User: The target is a RusA-like resolvase: MSEVFVAGEPAPQGSKQAYVRGGRAVLVEASKKLMPWRKHVATVFGEFWDRGPIEGGVRADIEFVMPRPKSLPKTKPTPPAIKRPDVDKLVRAIFDAITGRAFLDDSQVVDMRVLKRVAELDEPSGVFIEVKETGAVPRRARPVSSSGRDASALVALESGSALGVS

The starting design is an 81-residue minibinder: SEELEREAIETAVRGSRFFARRIRAGETIPREMVFPVPGIRLRIIADSNDENAVLTATFRDGDRSFELELSVATEELRLRR

Predicted structure:
């Protein structure tokens, strides 16, 4: 597998805080943990990625493991990770960290699966990252409407045949 | 420093044991797992994803270095400096 795990506390990107300096507004990232985290991810991924950037479409699989709260009892099932930071802002940081390594432009990402979860007991927090080249994304299959009246009649009339709609 | 090396060894043991438990539970793990140790990155490499796997952690800080191996099958740790 060409997957890497980067331990640390995932930090969000895109939360801005406004300052006034010399009479003008300046926007900065609200999370002070972002820059160290993003630099760490970029360095690790750059050493891990042993090829040139993908030039075609990209599929990304990203799994965030958020720190387990100390207040959570050891015997309680792990809850869903419903607190901030938002998963899309966590993804933003990862994409910015790996652009120039995995791919040249994040517009190349045509398919992604992202998970955000709370760490299991004794699990290190961090991120699992896997990227690979992919072709055109297939059209999503959609359910076909069935005729309930006709389908019910067919099933009722035929004991040895299952010519129902499937 | 000696304190940094000790922290790196503790991280290597904890990290290797966690990922070894996932292999023994039948789960896959990444080939490479990287942990921050202040100013240095600690690297753990898995040579396979089955119970015969060996997890190798490497650390270098100037003249200080170590390699720590954990056999998933035997759970034995071996440290070399």
């Amino acid at each position: 597998m060409s997957e890497v795990f980067v331990a640390g506390e995932p930090a969000p990107q895109g939360s801005k805080q406004a300052y006034v300096r010399g009479g003008r507004a300046v926007l900065v990232e609200a999370s002070k943990k972002l820059m160290p985290w993003r630099k760490h991810v970029a360095t690790v991924f750059g050493e891990f990625w042993d090829r040139g950037p993908i030039e075609g479409g990209v599929r990304a699989d990203i799994e965030f493991v958020m720190p387990r709260p100390k207040s959570l009892p050891k015997t309680k099932p792990t809850p869903p990770a419903i607190k901030r930071p938002d998963v899309d802002k966590l993804v933003r940081a990862i994409f910015d960290a790996i652009t120039g390594r995995a791919f040249l432009d994040d517009s190349q990402v045509v398919d992604m699966r992202v998970l955000k979860r709370v760490a299991e007991l004794d699990e290190p927090s961090g991120v699992f990252i896997e990227v690979k080249e992919t072709g055109a994304v297939p059209r999503r299959a959609r359910p076909v409407s069935s005729s309930g009246r006709d389908a019910s009649a067919l099933v009722a009339l035929e004991s040895g045949s299952a010519l129902g709609v499937s | 420093s000696e304190e940094l090396e000790r922290e790196a060894i503790e991280t290597a043991v904890r990290g290797s044991r966690f990922f070894a438990r996932r292999i023994r539970a039948g789960e896959t793990i990444p080939r490479e797992m990287v942990f921050p140790v202040p100013g240095i990155r600690l690297r753990i490499i898995a040579d396979s994803n089955d119970e015969n796997a060996v997890l190798t952690a490497t650390f270098r800080d100037g003249d200080r270095s170590f390699e720590l191996e954990l056999s998933v099958a035997t759970e034995e740790l071996r440290l070399r400096r």

How does it sit?

Advisor: All structures and binding effects here are computed, with no experimental measurements behind them. The binder's first strand and the loop before it run along the target's N-terminal strand, with backbone hydrogen bonds from R31 to target E3, E32 to target F5, and V34 to target F5 and A7.

Binder F19, P30 and M33 gather around target F5, while F18 and F35 meet target P124. Binder E32, V34, P36 and R41 reach the target helix carrying H40, V44 and F48.

User: What does P36D do to the binder?

Advisor: P36, in the first strand, rests against target A7 and H40. The variant ranks better and becomes the working design. D36 only grazes H40, and binder R41 loses its contact with that histidine. Fewer contacts don't explain a gain, but replacing proline may let the strand adopt a more regular shape.

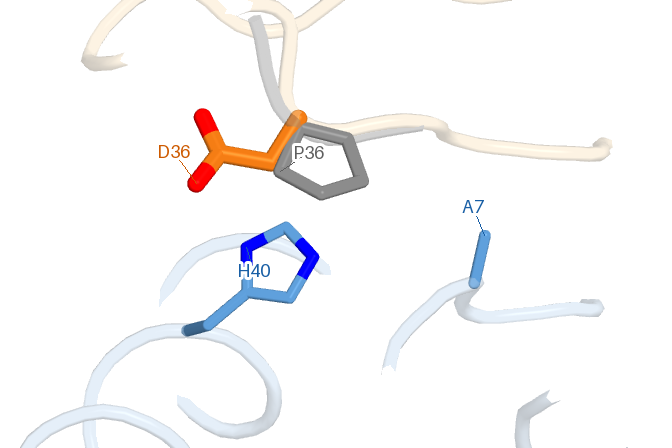
P36D beside target A7 and H40, with the old side chain gray, the new one orange and target residues blue. These views use one predicted model apiece and draw its polar contacts as dashes; the discussion ignores those that don't recur across predictions.

User: What about R14K+E51P?

Advisor: Neither R14, in the first helix, nor E51, in a loop, keeps steady contact with the target. Predicted affinity falls sharply, so both mutations are dropped. The model cannot place this variant reliably. Proline might distort the loop, but the pair doesn't separate the two effects.

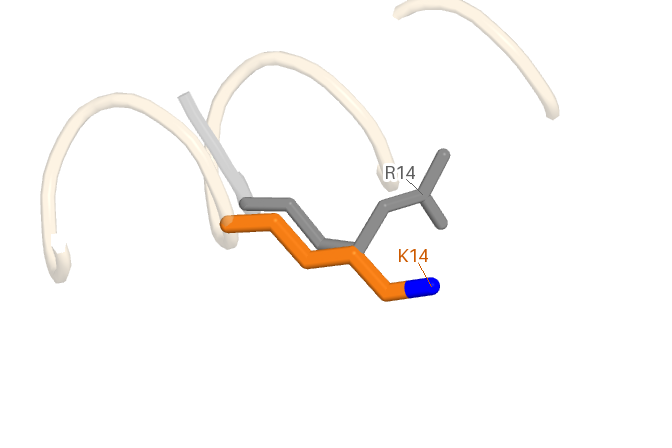
R14K, with no target residue near enough to draw.

User: And E32L+A46P?

Advisor: Besides its backbone bond to target F5, E32 lies against target V4 and F48. A46, in the second strand, brushes target M1. The variant is far less likely to bind, by the model, and no clear binding arrangement emerges. Proline lacks the backbone NH used in strand pairing, though either mutation could be responsible.

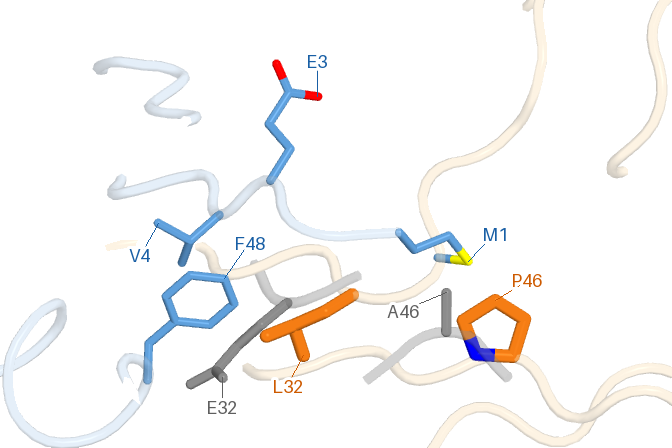
E32L+A46P laid onto the earlier design's pose, near target M1, E3, V4 and F48.

User: How does E32L+N49Q fare?

Advisor: This pairs the same change beside target V4 and F48 with a longer amide at loop residue N49, which touches target M1. It ranks far worse, and its placement is uncertain. Suspicion falls on the recurring leucine, without clearing the glutamine.

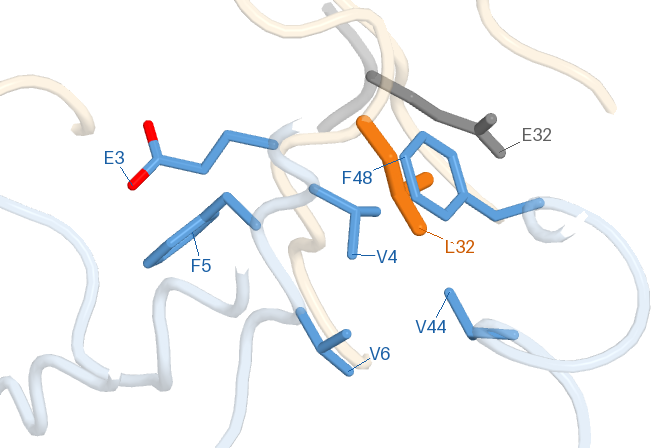
E32L from this variant, laid onto the earlier pose near target V4, F5 and F48.

User: What happens with E32L+I40V?

Advisor: Here the change at E32 comes with a smaller side chain at I40, a second-strand residue with no lasting target contact. The variant is expected to be a much weaker binder, again without a dependable pose. Since I40V removes just one carbon, E32L seems the likelier cause.

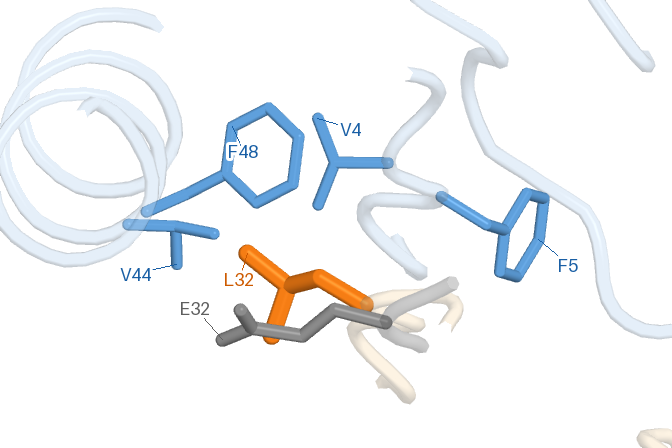
E32L from this variant, overlaid on the earlier pose beside target V4, F5, V44 and F48.

User: And E32M alone?

Advisor: Methionine offers a flexible, uncharged chain where glutamate meets target V4 and F48. Predicted affinity falls steeply, and the model finds no convincing complex. Changing this position is therefore enough by itself. Hydrophobic neighbours evidently don't guarantee that a hydrophobic replacement will suit.

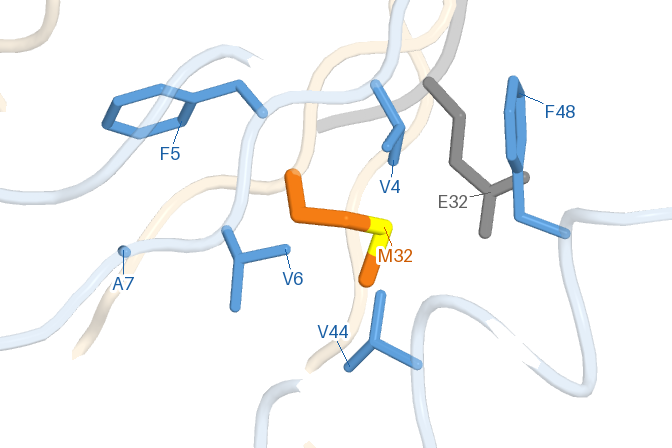
E32M laid onto the earlier pose, near target V4, V6, V44 and F48.

User: What about E32N+F35L?

Advisor: Asparagine shortens and neutralizes the side chain facing target V4 and F48. Leucine replaces the first-strand ring that touches target F5, A7 and P124. The pair ranks far worse and has no trustworthy pose. Losing the charge, the aromatic packing or both could account for it.

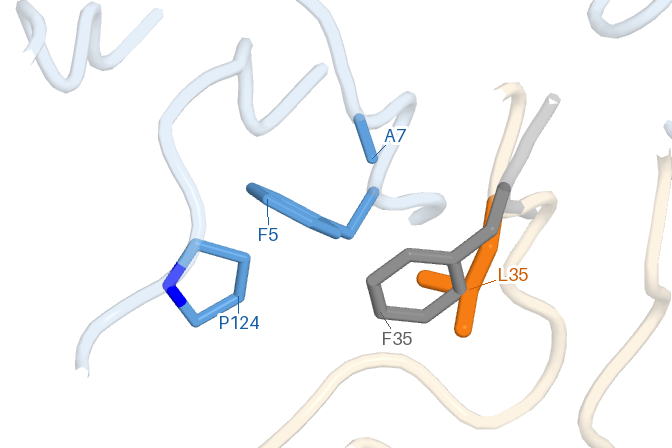
F35L overlaid on the earlier pose, with target F5, A7 and P124.

User: What does V34Q do?

Advisor: V34 makes backbone bonds to target F5 and A7, and its side chain meets target V44. By the model, the variant is much less likely to bind, and its position is unresolved. Valine's branched, nonpolar side chain favors strands and probably fits V44 better than a long polar amide does.

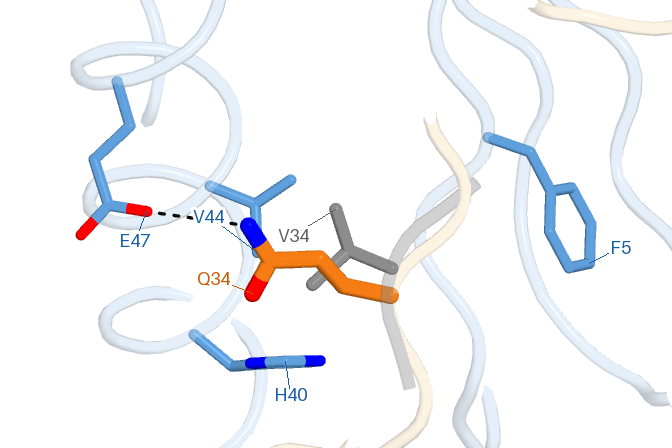
V34Q near target F5, H40, V44 and E47.

User: And F18Y+E51R?

Advisor: F18, on the first helix, leans on target E123 and P124, while E51 has no regular target partner. A far weaker binder is expected, with no reliable docking. The added hydroxyl may fit poorly, or the charge reversal may matter. Their effects cannot be separated here.

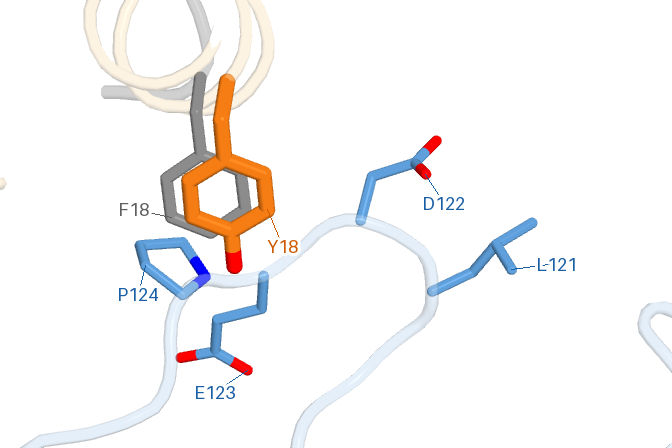
F18Y beside target L121, D122, E123 and P124.

User: How about R41P+A46G?

Advisor: Both sit in the second strand. In the working design, R41 touches target T43 and forms a salt bridge with target E47, while A46 just reaches target M1. Predicted affinity rises, and both mutations are carried forward.

Neither new residue holds a target contact. Elsewhere, binder R31 gains a salt bridge with target D50, D36 settles against target H40, and E32 loses contact with target V4. This suggests a small repositioning, which cannot be credited to either mutation from this pair.

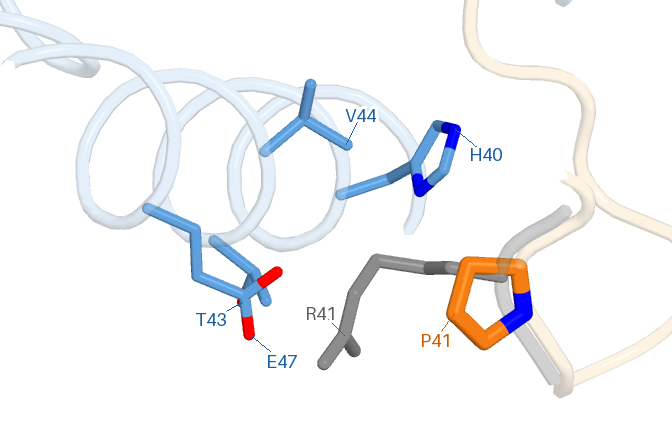
R41P near target H40, T43, V44 and E47.

User: What about R22H+P30A?

Advisor: R22, on the first helix, now touches target F128. Loop residue P30 nestles among target E3, V4, F5 and F128. The variant ranks far worse, and the model cannot settle on a pose. Alanine plausibly gives up both packing and loop rigidity, but the histidine may contribute too.

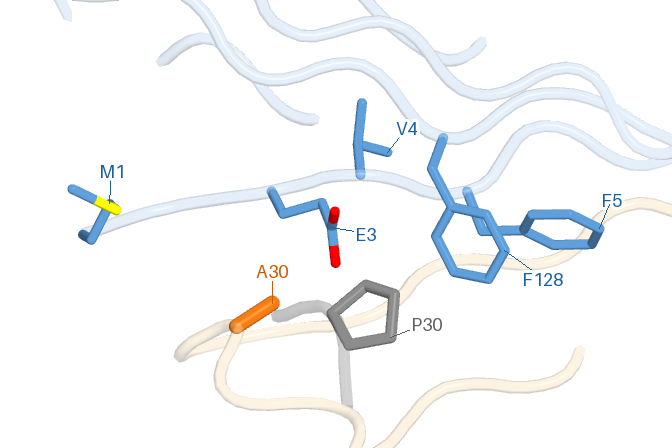
P30A among target M1, E3, V4, F5 and F128.

User: And R31E+N52D?

Advisor: Loop residue R31 has its backbone bond to target E3 and its salt bridge to target D50. It also lies against target F48 and hydrogen-bonds to that residue's backbone. N52, in another loop, has no steady contact. The variant is more likely to bind, by the model, and becomes the working design.

E31 keeps only the backbone bond, and D52 stays clear of the target, so contacts don't explain the gain. The added negative charge may help, with neither mutation isolated.

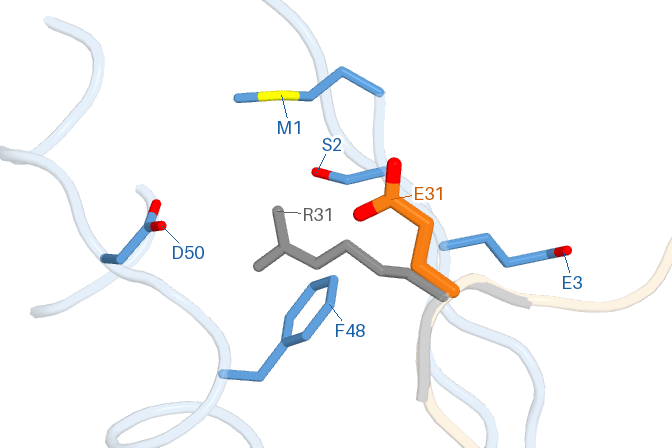
R31E near target M1, S2, E3, F48 and D50.

User: How does E32L+I45R fare in this background?

Advisor: E32 now touches target F48 and retains its backbone bond to target F5. I45, in the second strand, makes no consistent target contact. Predicted affinity falls a long way, leaving no credible pose. Arginine could disturb the binder's own packing, but the leucine is already suspect.

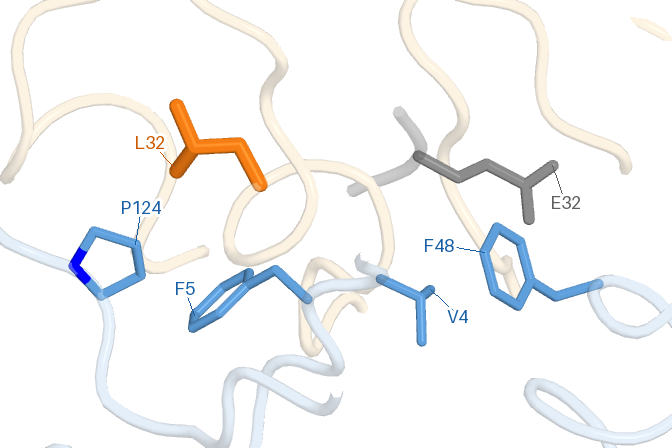
E32L from this variant, laid onto the earlier pose near target V4, F5, F48 and P124.

User: And E32L by itself?

Advisor: Only the glutamate beside target F48 changes. The variant is expected to be a far weaker binder, and again cannot be placed with confidence. Leucine alone suffices, so its earlier partner mutations cannot be judged. Leucine, methionine and asparagine all remove a negative charge, which may be what matters, although no salt bridge from E32 to the target supports that idea.

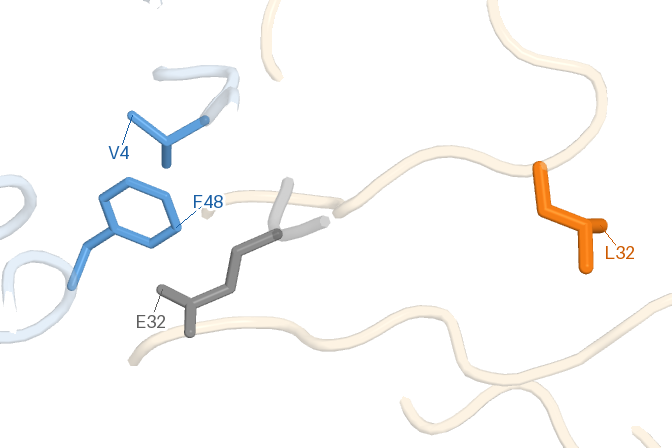
E32L overlaid on the earlier pose beside target V4 and F48.

User: What if P41R restores the arginine?

Advisor: P41 has no steady target contact, whereas arginine here once reached target T43 and E47. The reversal ranks far worse, with no well-defined complex, so proline stays. Earlier designs docked with arginine, making this preference dependent on context. Proline may hold a backbone shape that matters once G46, E31 and D52 are present.

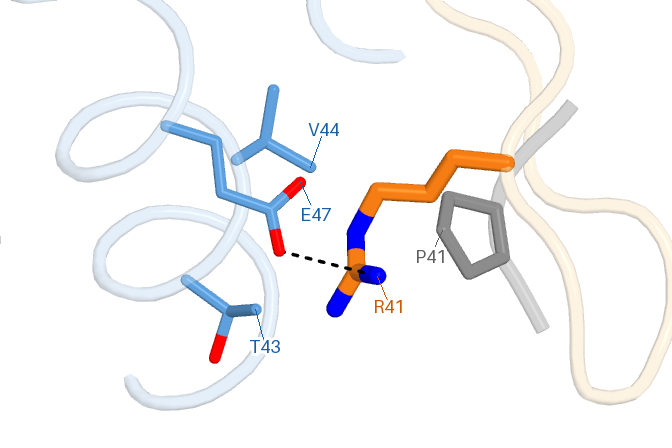
P41R near target T43, V44 and E47.

User: What does R14K do alone?

Advisor: It keeps the positive charge at a helix position without lasting target contact. The variant ranks about the same, and the working design is unchanged. K14 also stays off the target. This points toward E51P as the problem in the earlier pair, although the background has since changed.

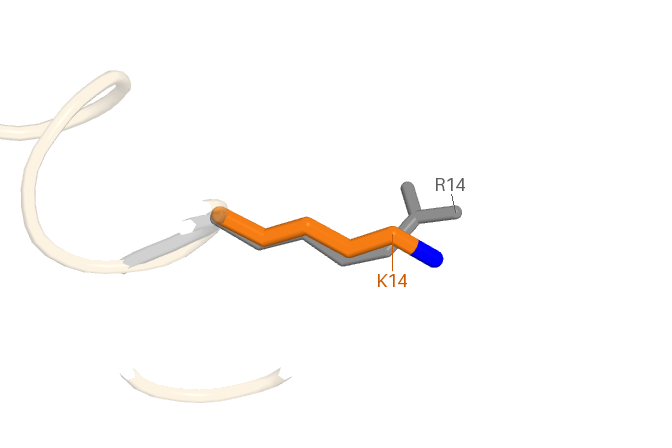
R14K, with no target residue within drawing range.

User: Where does that leave the design?

Advisor: The best design carries R31E+P36D+R41P+A46G+N52D. It ranks far better than the start, and its interface is predicted with confidence.

Its sequence is: SEELEREAIETAVRGSRFFARRIRAGETIPEEMVFDVPGIPLRIIGDSNDEDAVLTATFRDGDRSFELELSVATEELRLRR

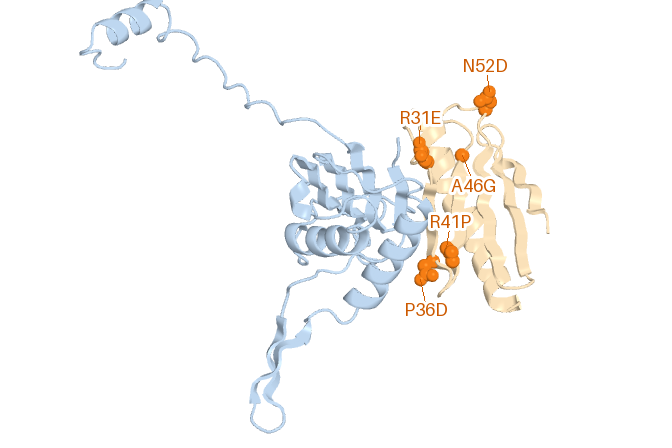
The final complex, with the target pale blue, the binder pale orange and side chains that differ from the start as orange spheres.

User: What does this target want from a binder?

Advisor: The predictions favor a strand paired with the target's N-terminal strand, through backbone bonds from binder positions 31, 32 and 34 to target E3, F5 and A7. Around it they favor nonpolar packing: binder F19, P30, M33 and F35 on target F5, F19 and P30 on target F128, and F18 and F35 on target P124. These roles rest mainly on modelled contacts, since none of those residues is changed alone.

Along the target helix, they favor glutamate at binder 32 beside F48, compact hydrophobic valine at 34 against V44, and aspartate over proline at 36 beside H40. Binder R43 supplies a salt bridge to target E47. Proline at 41 is preferred in the final background despite having no steady contact.

They argue against leucine or methionine at 32, glutamine at 34, and restoring arginine at 41. Changes at binder 18, 22, 30, 35 and 51 deserve caution, though they fare poorly only as parts of pairs. Extra side-chain contacts are a poor guide here, because the model repeatedly favors variants that give some up while keeping the strand pairing.